Target, a PqqD family protein from a Clostridiaceae bacterium: MRVNQNFVLRKIRDAYIIVPLGEAIKKANGIMVLNETGAYIFEVLQEEKGFEELVSCIMREYEVPLEIAKSDASDFLEELKTFGILMEEE

Starting binder, a nanobody: EVQLQASGGGLVQAGGSLRLSCAASRSLTNYSILGWYRQAPGKQRELVASISKGDIMFYPDSVKGRFAISRDNAENTVYLQMNSLKPEDTAVYYCNTKDFRGNDFWGQGTQVTVSS

Predicted structure:
């Protein structure tokens, strides 16, 4: 799993904003804003990661139980897929 | 089924602020998207803010940087903070939620009027 290179993260003041690039600009009619946890996951996925590897990163960074980290990661990844931001592995 | 009740509208001068609230009759954690829409006279209803279960927020260009959506799952409430209000923000504002099957649930609207 990895973030599509047509999307980048920018921090503007206290907000984390996903900025579309290239062809993704044509579909943009607004801005997408992430919270701190979402921004962290987005940055981790700049490199190819498996689901278990991502969960381990979240547990280490936020010191949360396994089930919390799994649930949060799963929910966020599903949203990224829906918005076309996540590149899926075959 | 969830019941939604929007409130907090009113009359405000341009440059002012309002905070809208949407009380839900059930827990909001079982819904995929929570949103605020508005409809001005003679216009189609338009999205002004949304927040997904994964806390991805979206704002159209017309309100970006001025509006902020948030939720409080403990109170089953969704908020819309509106700052730097303009006369063109005058509309009836509705809250909405969508379940994981894509069914929409709408609240009653609250009138927001921005005078110059």
């Amino acid at each position: 799993m990895r973030v599509n290179q047509n999307f980048v993260l920018r921090k503007i003041r206290d907000a984390y904003i996903i900025v579309p690039l290239g062809e993704a600009i044509k579909k943009a009619n607004g801005i997408m804003v992430l919270n701190e946890t979402g921004a962290y996951i987005f940055e981790v996925l700049q490199e190819e990661k498996g689901f278990e590897e991502l969960v381990s990163c979240i547990m280490r960074e936020y010191e949360v139980p396994l089930e919390i980290a799994k649930s949060d990661a799963s929910d966020f990844l599903e949203e990224l897929k829906t918005f076309g931001i996540l590149m899926e592995e075959e | 089924e969830v019941q939604l009740q929007a409130s907090g509208g009113g009359l405000v001068q341009a440059g002012g602020s309002l905070r809208l609230s949407c009380a839900a009759s059930r827990s909001l954690t079982n819904y995929s998207i929570l949103g605020w829409y508005r409809q001005a006279p003679g216009k189609q209803r338009e999205l002004v803010a949304s927040i997904s279960k994964g806390d991805i927020m979206f704002y159209p260009d017309s309100v970006k940087g001025r509006f902020a959506i948030s939720r409080d799952n403990a109170e089953n409430t969704v908020y819309l903070q509106m700052n730097s209000l303009k006369p063109e923000d005058t509309a009836v504002y509705y809250c909405n939620t969508k379940d994981f099957r894509g069914n929409d649930f709408w609240g009653q609207g609250t009138q927001v009027t921005v005078s110059s």

Q: What is the starting design, and how does it sit on the target?

A: It is a single-domain antibody whose second binding loop, CDR2, does most of the work, helped by the framework just after it. Residues are numbered sequentially along each chain. The structures and outcomes here are all computed predictions; none is a laboratory measurement.

The binder's Met57, Tyr59 and Asp61 form backbone-to-backbone hydrogen bonds with the target's Val33, Ile31 and Asn29. Around this run, the binder's Ile56 reaches a greasy patch containing the target's Met32, Leu34, Phe76 and Phe83, and also touches Glu79. The binder's Phe58 lies against the target's Asn29, Gly30 and Ile31, its Asp55 hydrogen-bonds to Asn35, and its Ser52 rests on Glu79. The target's helices also present acids, including Asp72 and Asp75.

Each variant starts from the best design so far, and its edits are carried forward only if it is predicted to do better.

## Edits at 53, 54, 55 and 58

Q: What happens when CDR2 takes p.Lys53Phe, p.Gly54Asp, p.Asp55Gly and p.Phe58Asn together?

A: The variant is predicted to impair binding severely, so the starting design remains the best design so far. Before the edits, Asp55 bonds to the target's Asn35 and Phe58 covers Asn29, Gly30 and Ile31, while Lys53 and Gly54 have only slight contact. Afterward the model settles on no reliable pose, so there are no new contacts to compare. One plausible reason is that small, polar Asn58 covers the greasy Ile31 less well than Phe, but the four edits cannot be separated.

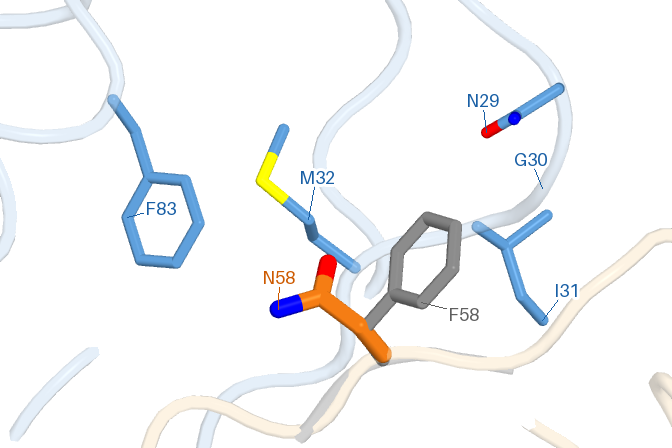
Close-up of p.Phe58Asn, with the old side chain gray, the new one orange and the target's Asn29, Gly30, Ile31, Met32 and Phe83 blue, the variant laid onto the earlier design's pose. Here and below, any dashes link polar atoms that lie close in one sampled model; only those that persist from model to model count as bonds in the text.

## Edits at 54, 56, 57 and 58

Q: How does the starting design respond to p.Gly54Arg, p.Ile56Trp, p.Met57Lys and p.Phe58Trp, all in CDR2?

A: The predicted effect is positive, and all four edits are carried forward. Arg54 gains a salt bridge with the target's Asp72, and its backbone hydrogen-bonds to Asn35. Trp56 now reaches Leu34, Gly38, Ile41, Asp75 and Phe76 and hydrogen-bonds to Asn35, while Trp58 extends its contact to Met32 and Phe83. Lys57 keeps the backbone bond to Val33 but loses Met's side-chain packing. Nearby, the binder's Lys53 gains a salt bridge with Asp75 and a hydrogen bond to Ser71, though Asp55 gives up its bond to Asn35. The gain probably reflects larger aromatic surfaces and a positive charge facing acids, with no single edit isolated.

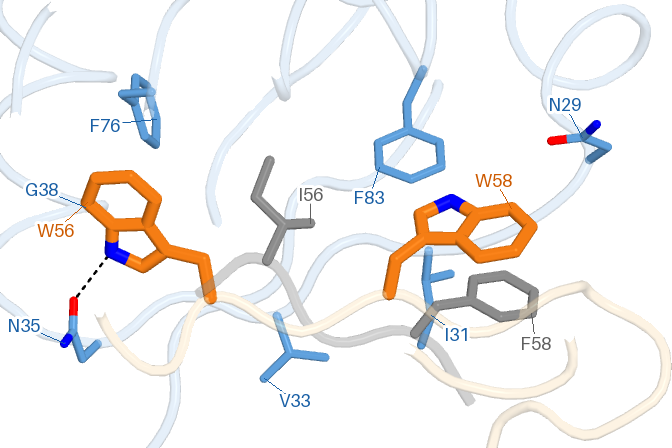
Close-up of p.Ile56Trp and p.Phe58Trp with the target's Asn29, Ile31, Val33, Asn35, Gly38, Phe76 and Phe83.

## Edits at 54, 56, 57 and 58 again

Q: What if the same four positions become p.Arg54Asp, p.Trp56Asp, p.Lys57Thr and p.Trp58Asp?

A: This variant is far less likely to bind, by the model, and the best design so far stands. It gives up the Arg54 salt bridge with the target's Asp72 and both tryptophan surfaces, and no trustworthy pose replaces them. A likely reason is charge: three new acids face a target surface that already carries Asp72, Asp75 and Glu79. The share owed to each edit is unknown.

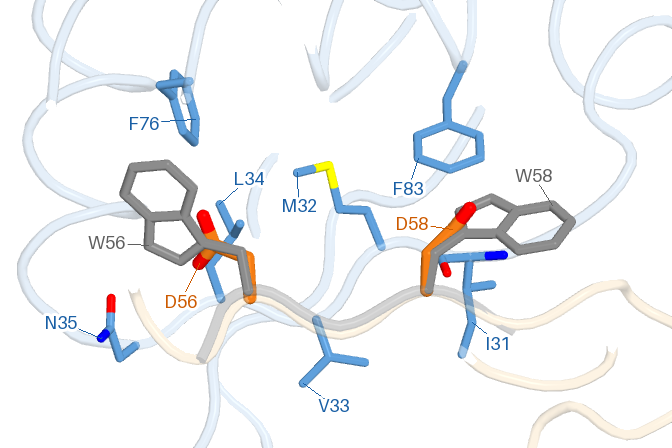
Close-up of p.Trp56Asp and p.Trp58Asp with the target's Ile31, Met32, Val33, Leu34, Asn35, Phe76 and Phe83, the variant laid onto the earlier design's pose.

## Edits at 52 and 54

Q: Does the pair p.Ser52Thr and p.Arg54Leu, both in CDR2, help or hurt?

A: Together they are predicted to impair binding, and neither is kept. Thr52 makes fuller contact with the target's Glu79 than Ser52 does. Leu54 keeps the backbone bond to Asn35 but loses the salt bridge and packing at Asp72. Lys53 also loses its bond to Ser71, and Trp56 trades its bond to Asn35 and its contact with Asp75 for contact with Met32. The uncharged Leu offers nothing to pair with Asp72, which may explain the drop, though this variant alone cannot separate the two edits.

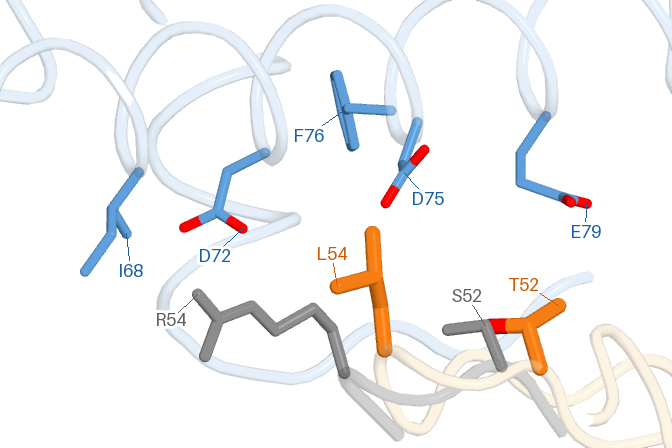
Close-up of p.Arg54Leu and p.Ser52Thr with the target's Ile68, Asp72, Asp75, Phe76 and Glu79.

## Tryptophan at 59

Q: Tyr59, at the end of CDR2, lies against the target's Ile31 and Val33; what does p.Tyr59Trp do?

A: It leaves predicted binding essentially unchanged, so Tyr59 stays. Trp59 keeps both the backbone bond to Ile31 and the packing on Ile31 and Val33. Elsewhere, the binder's Ile33 and Ser50 pick up contacts with the target's helix, while Asp61 loses its bond to Asn29 and Trp58 its touch on Ile31. One large aromatic ring seems able to stand in for another here.

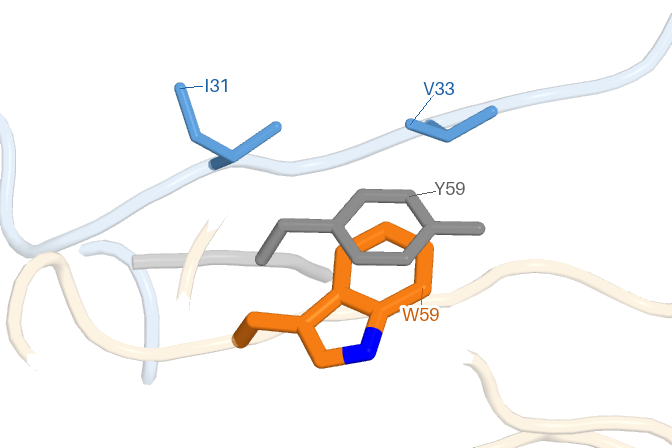
Close-up of p.Tyr59Trp with the target's Ile31 and Val33.

## Edits at 33, 54, 56 and 57

Q: What follows from p.Ile33Asp in CDR1 combined with p.Arg54Asp, p.Trp56Asp and p.Lys57Thr in CDR2?

A: A large loss is predicted, and the best design so far is unchanged. Ile33 has only marginal contact with the target's Glu79, but Arg54 and Trp56 are major contacts, and the variant yields no pose firm enough to show what replaces them. Repulsion between the new acids and the target's own is a reasonable inference. Trp58 is untouched this time, so keeping it does not rescue the combination.

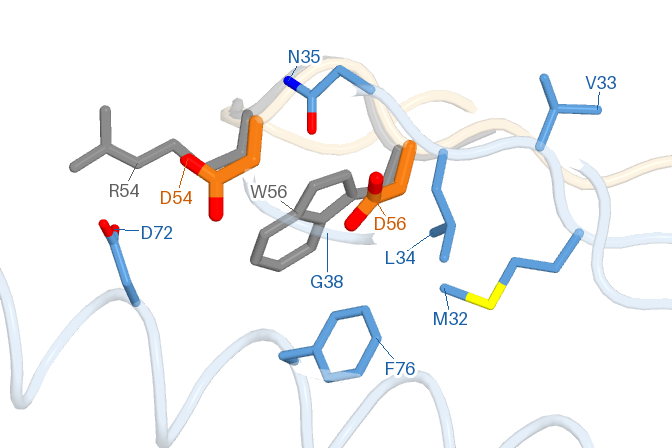
Close-up of p.Trp56Asp and p.Arg54Asp with the target's Met32, Val33, Leu34, Asn35, Gly38, Asp72 and Phe76, the variant laid onto the earlier design's pose.

## Aspartate at 59

Q: And if Tyr59 becomes an acid, through p.Tyr59Asp?

A: The predicted effect is negative, and the edit is dropped. Asp59 still makes the backbone bond to the target's Ile31, but its side chain no longer covers Ile31 and Val33, and the binder's Lys64 also leaves Ile31. A small charged group is probably a poor cover for two greasy residues.

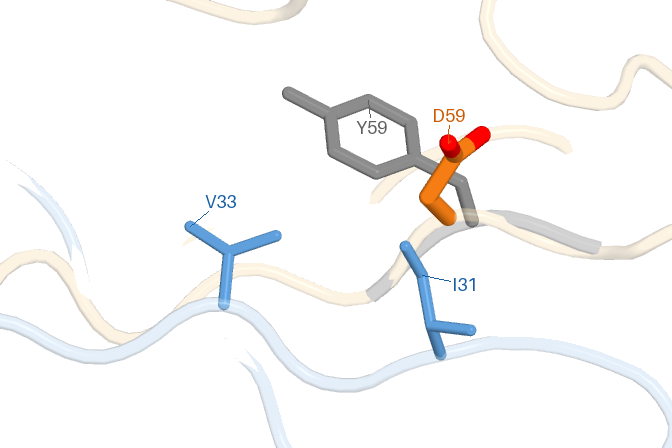
Close-up of p.Tyr59Asp with the target's Ile31 and Val33.

## Phenylalanine at 54

Q: Can an aromatic ring replace the arginine, as in p.Arg54Phe?

A: By the model, this variant is much less likely to bind, and Arg54 is retained. Arg54 holds the target's Asp72 through a salt bridge and Asn35 through its backbone; with Phe54, the prediction offers no dependable pose. Since this is the only edit, the loss belongs to it, and the missing positive charge is the likeliest reason.

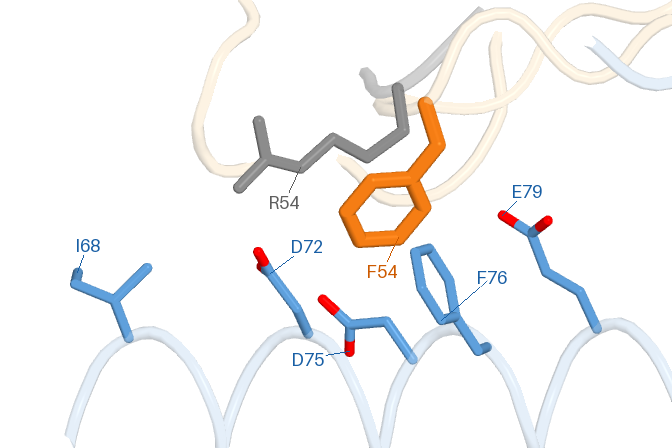
Close-up of p.Arg54Phe with the target's Ile68, Asp72, Asp75, Phe76 and Glu79.

## Edits at 54 and 58

Q: What do p.Arg54Lys, which keeps the positive charge, and p.Trp58His do together?

A: They are predicted to weaken binding greatly, so neither is adopted. Trp58 spans the target's Asn29, Gly30, Ile31, Met32 and Phe83, and no confident arrangement shows what His58 or Lys54 would touch instead. His is smaller and more polar than Trp, so it may cover this patch poorly, but Lys54 could share the blame.

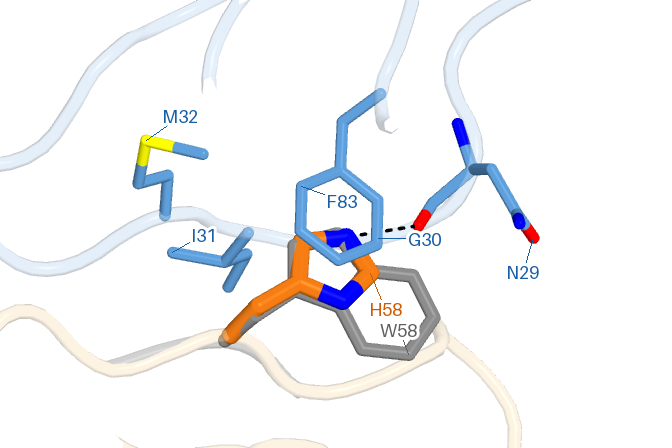
Close-up of p.Trp58His with the target's Asn29, Gly30, Ile31, Met32 and Phe83.

## Threonine at 52

Q: What does p.Ser52Thr do on its own, with Arg54 in place?

A: It is predicted to improve binding, and Thr52 joins the best design so far. Ser52 has only a light touch on the target's Glu79, whereas Thr52 packs against it. The extra methyl group probably supplies that added contact. The result also suggests that p.Arg54Leu was the harmful half of the earlier pair.

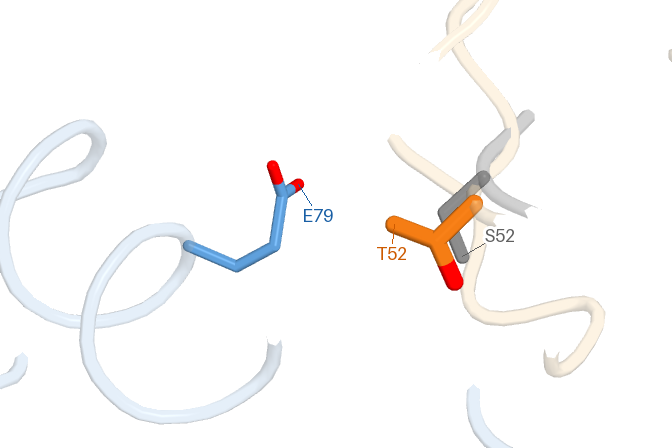
Close-up of p.Ser52Thr with the target's Glu79.

## Histidine at 59

Q: How does p.Tyr59His fare?

A: Much worse, according to the prediction, and Tyr59 remains. As with Asp59, the backbone bond to the target's Ile31 survives while the side-chain packing on Ile31 and Val33 disappears. His is smaller and more polar than Tyr, which fits that loss, but the contacts do not explain why the drop is so large.

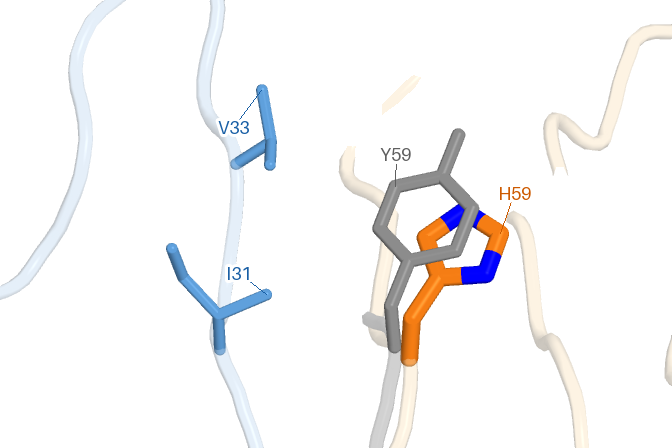
Close-up of p.Tyr59His with the target's Ile31 and Val33.

## Edits at 33, 55, 57 and 59

Q: What is the effect of p.Ile33Met, p.Asp55Ser, p.Lys57Gly and p.Tyr59Phe combined?

A: Binding is predicted to suffer heavily, and none of the four is carried forward. Ile33 and Asp55 contribute little before the edits, while Lys57 and Tyr59 supply backbone bonds to the target's Val33 and Ile31. The variant has no reliable pose. Gly57 may make the loop too flexible to hold that pairing, but this is only a possibility among four simultaneous edits.

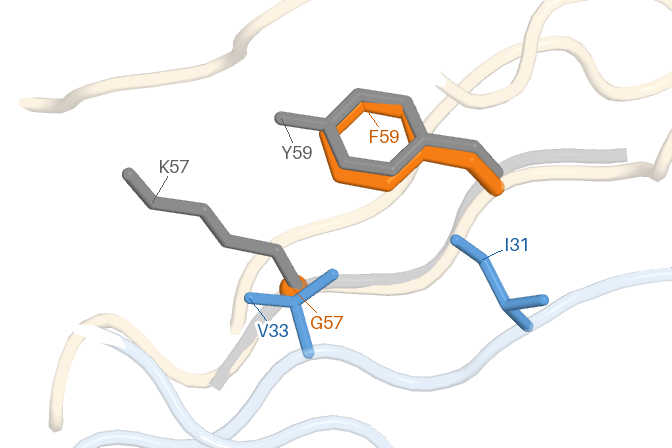
Close-up of p.Tyr59Phe and p.Lys57Gly with the target's Ile31 and Val33.

## Edits at 34 and 55

Q: What changes with p.Leu34Val in CDR1 and p.Asp55Glu in CDR2?

A: This variant is more likely to bind, by the model, and both edits are carried forward. The contacts do not say why. Residue 34 has no steady contact with the target before or after, and residue 55 goes from a faint touch on Val33 and Asn35 to a faint touch on Val33 alone. Glu55 preserves the negative charge, but credit cannot be divided between the edits.

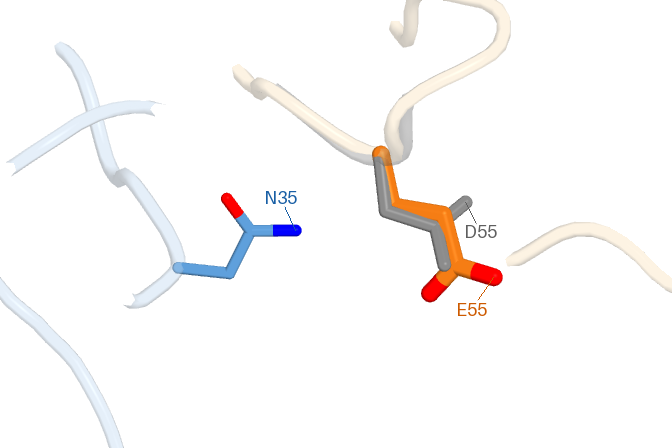
Close-up of p.Asp55Glu with the target's Asn35.

## Edits at 33, 56, 58 and 59

Q: What if p.Ile33His, p.Trp56Arg, p.Trp58Phe and p.Tyr59Thr arrive together?

A: The predicted effect is strongly negative, and the best design so far holds. Trp56, Trp58 and Tyr59 together cover much of the target's greasy surface, from Ile31 and Val33 to Ile41 and Phe76. The model finds no stable placement for their replacements. Losing so much aromatic surface at once is a likely cause, though no one edit can be singled out.

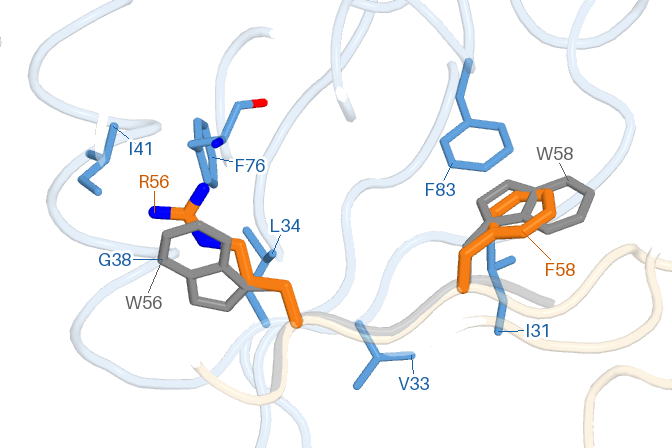
Close-up of p.Trp56Arg and p.Trp58Phe with the target's Ile31, Val33, Leu34, Gly38, Ile41, Phe76 and Phe83, the variant laid onto the earlier design's pose.

## Serine at 54

Q: Is a small polar residue enough at 54, as in p.Arg54Ser?

A: It is predicted to impair binding, so Arg54 stays. Ser54 keeps the backbone bond to the target's Asn35 and makes a hydrogen bond to Asp72, but the salt bridge and the packing on Asp72 are gone. A neutral, short side chain probably cannot make up for the lost charge and reach.

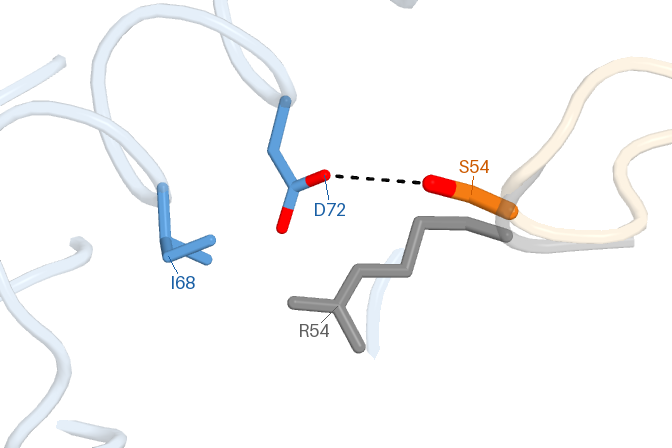
Close-up of p.Arg54Ser with the target's Ile68 and Asp72.

## Edits at 32, 53, 54 and 57

Q: What comes of p.Ser32Tyr in CDR1 with p.Lys53Leu, p.Arg54His and p.Lys57Ala in CDR2?

A: The model expects far weaker binding, and all four edits are left out. There are gains: Tyr32 packs on the target's Asp75 and bonds to its backbone, and His54 hydrogen-bonds to Asp72 and Asp75. Against them, Lys53 loses its bond to Ser71, the Arg54 salt bridge goes, the binder's Leu47 leaves Phe83 and Trp56 leaves Asp72. Ala57 keeps the backbone bond to Val33. Removing positive charge beside the target's acids may outweigh the new contacts, but they do not fully account for so large a drop.

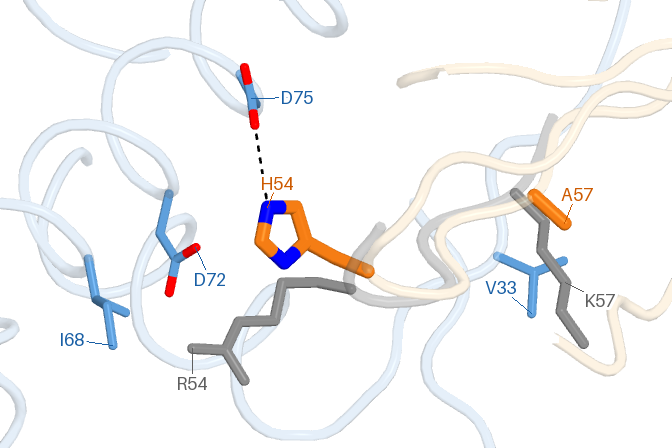
Close-up of p.Arg54His and p.Lys57Ala with the target's Val33, Ile68, Asp72 and Asp75.

## The design that remains

Q: Which design is the overall best?

A: It is the variant that added p.Leu34Val and p.Asp55Glu, which also carries p.Ser52Thr, p.Gly54Arg, p.Ile56Trp, p.Met57Lys and p.Phe58Trp. It is predicted to bind far better than the starting design.

Final binder: EVQLQASGGGLVQAGGSLRLSCAASRSLTNYSIVGWYRQAPGKQRELVASITKREWKWYPDSVKGRFAISRDNAENTVYLQMNSLKPEDTAVYYCNTKDFRGNDFWGQGTQVTVSS

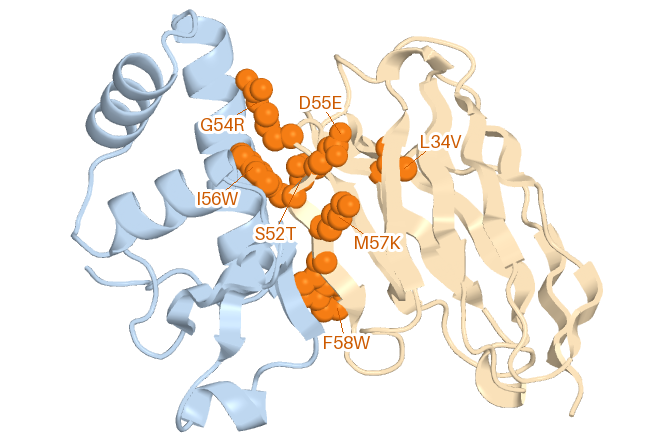
The whole final complex, with the target pale blue, the binder pale orange and the side chains that differ from the start shown as orange spheres.

## What this target wants from a binder

Q: Which positions carry the interface, and what does each need?

A: The predictions favor a CDR2 that pairs its backbone with the target's Asn29, Ile31 and Val33 while its side chains cover the greasy patch and answer the nearby acids. Position 54 has the clearest preference: Arg, facing Asp72. Phe and Ser each do worse there alone, and Leu very probably does too; Lys was tried only alongside another edit.

At 59, a large aromatic residue is favored over Ile31 and Val33. Tyr and Trp are predicted to be about equal, while Asp and His lose the packing and do worse. Trp at 56 and 58 belongs to the best design, and every variant that replaces either one does worse, but always with other edits present. Thr at 52 helps on its own against Glu79.

Other positions are less certain. Lys53 is worth keeping for its bond to Ser71, and Lys57 for now, although its backbone makes the recorded contact. Val34 and Glu55 help as a pair, for reasons the contacts do not show. What the predictions most consistently advise against is placing acids at 54, 56, 58 or 59, where the target offers acids or greasy surface of its own.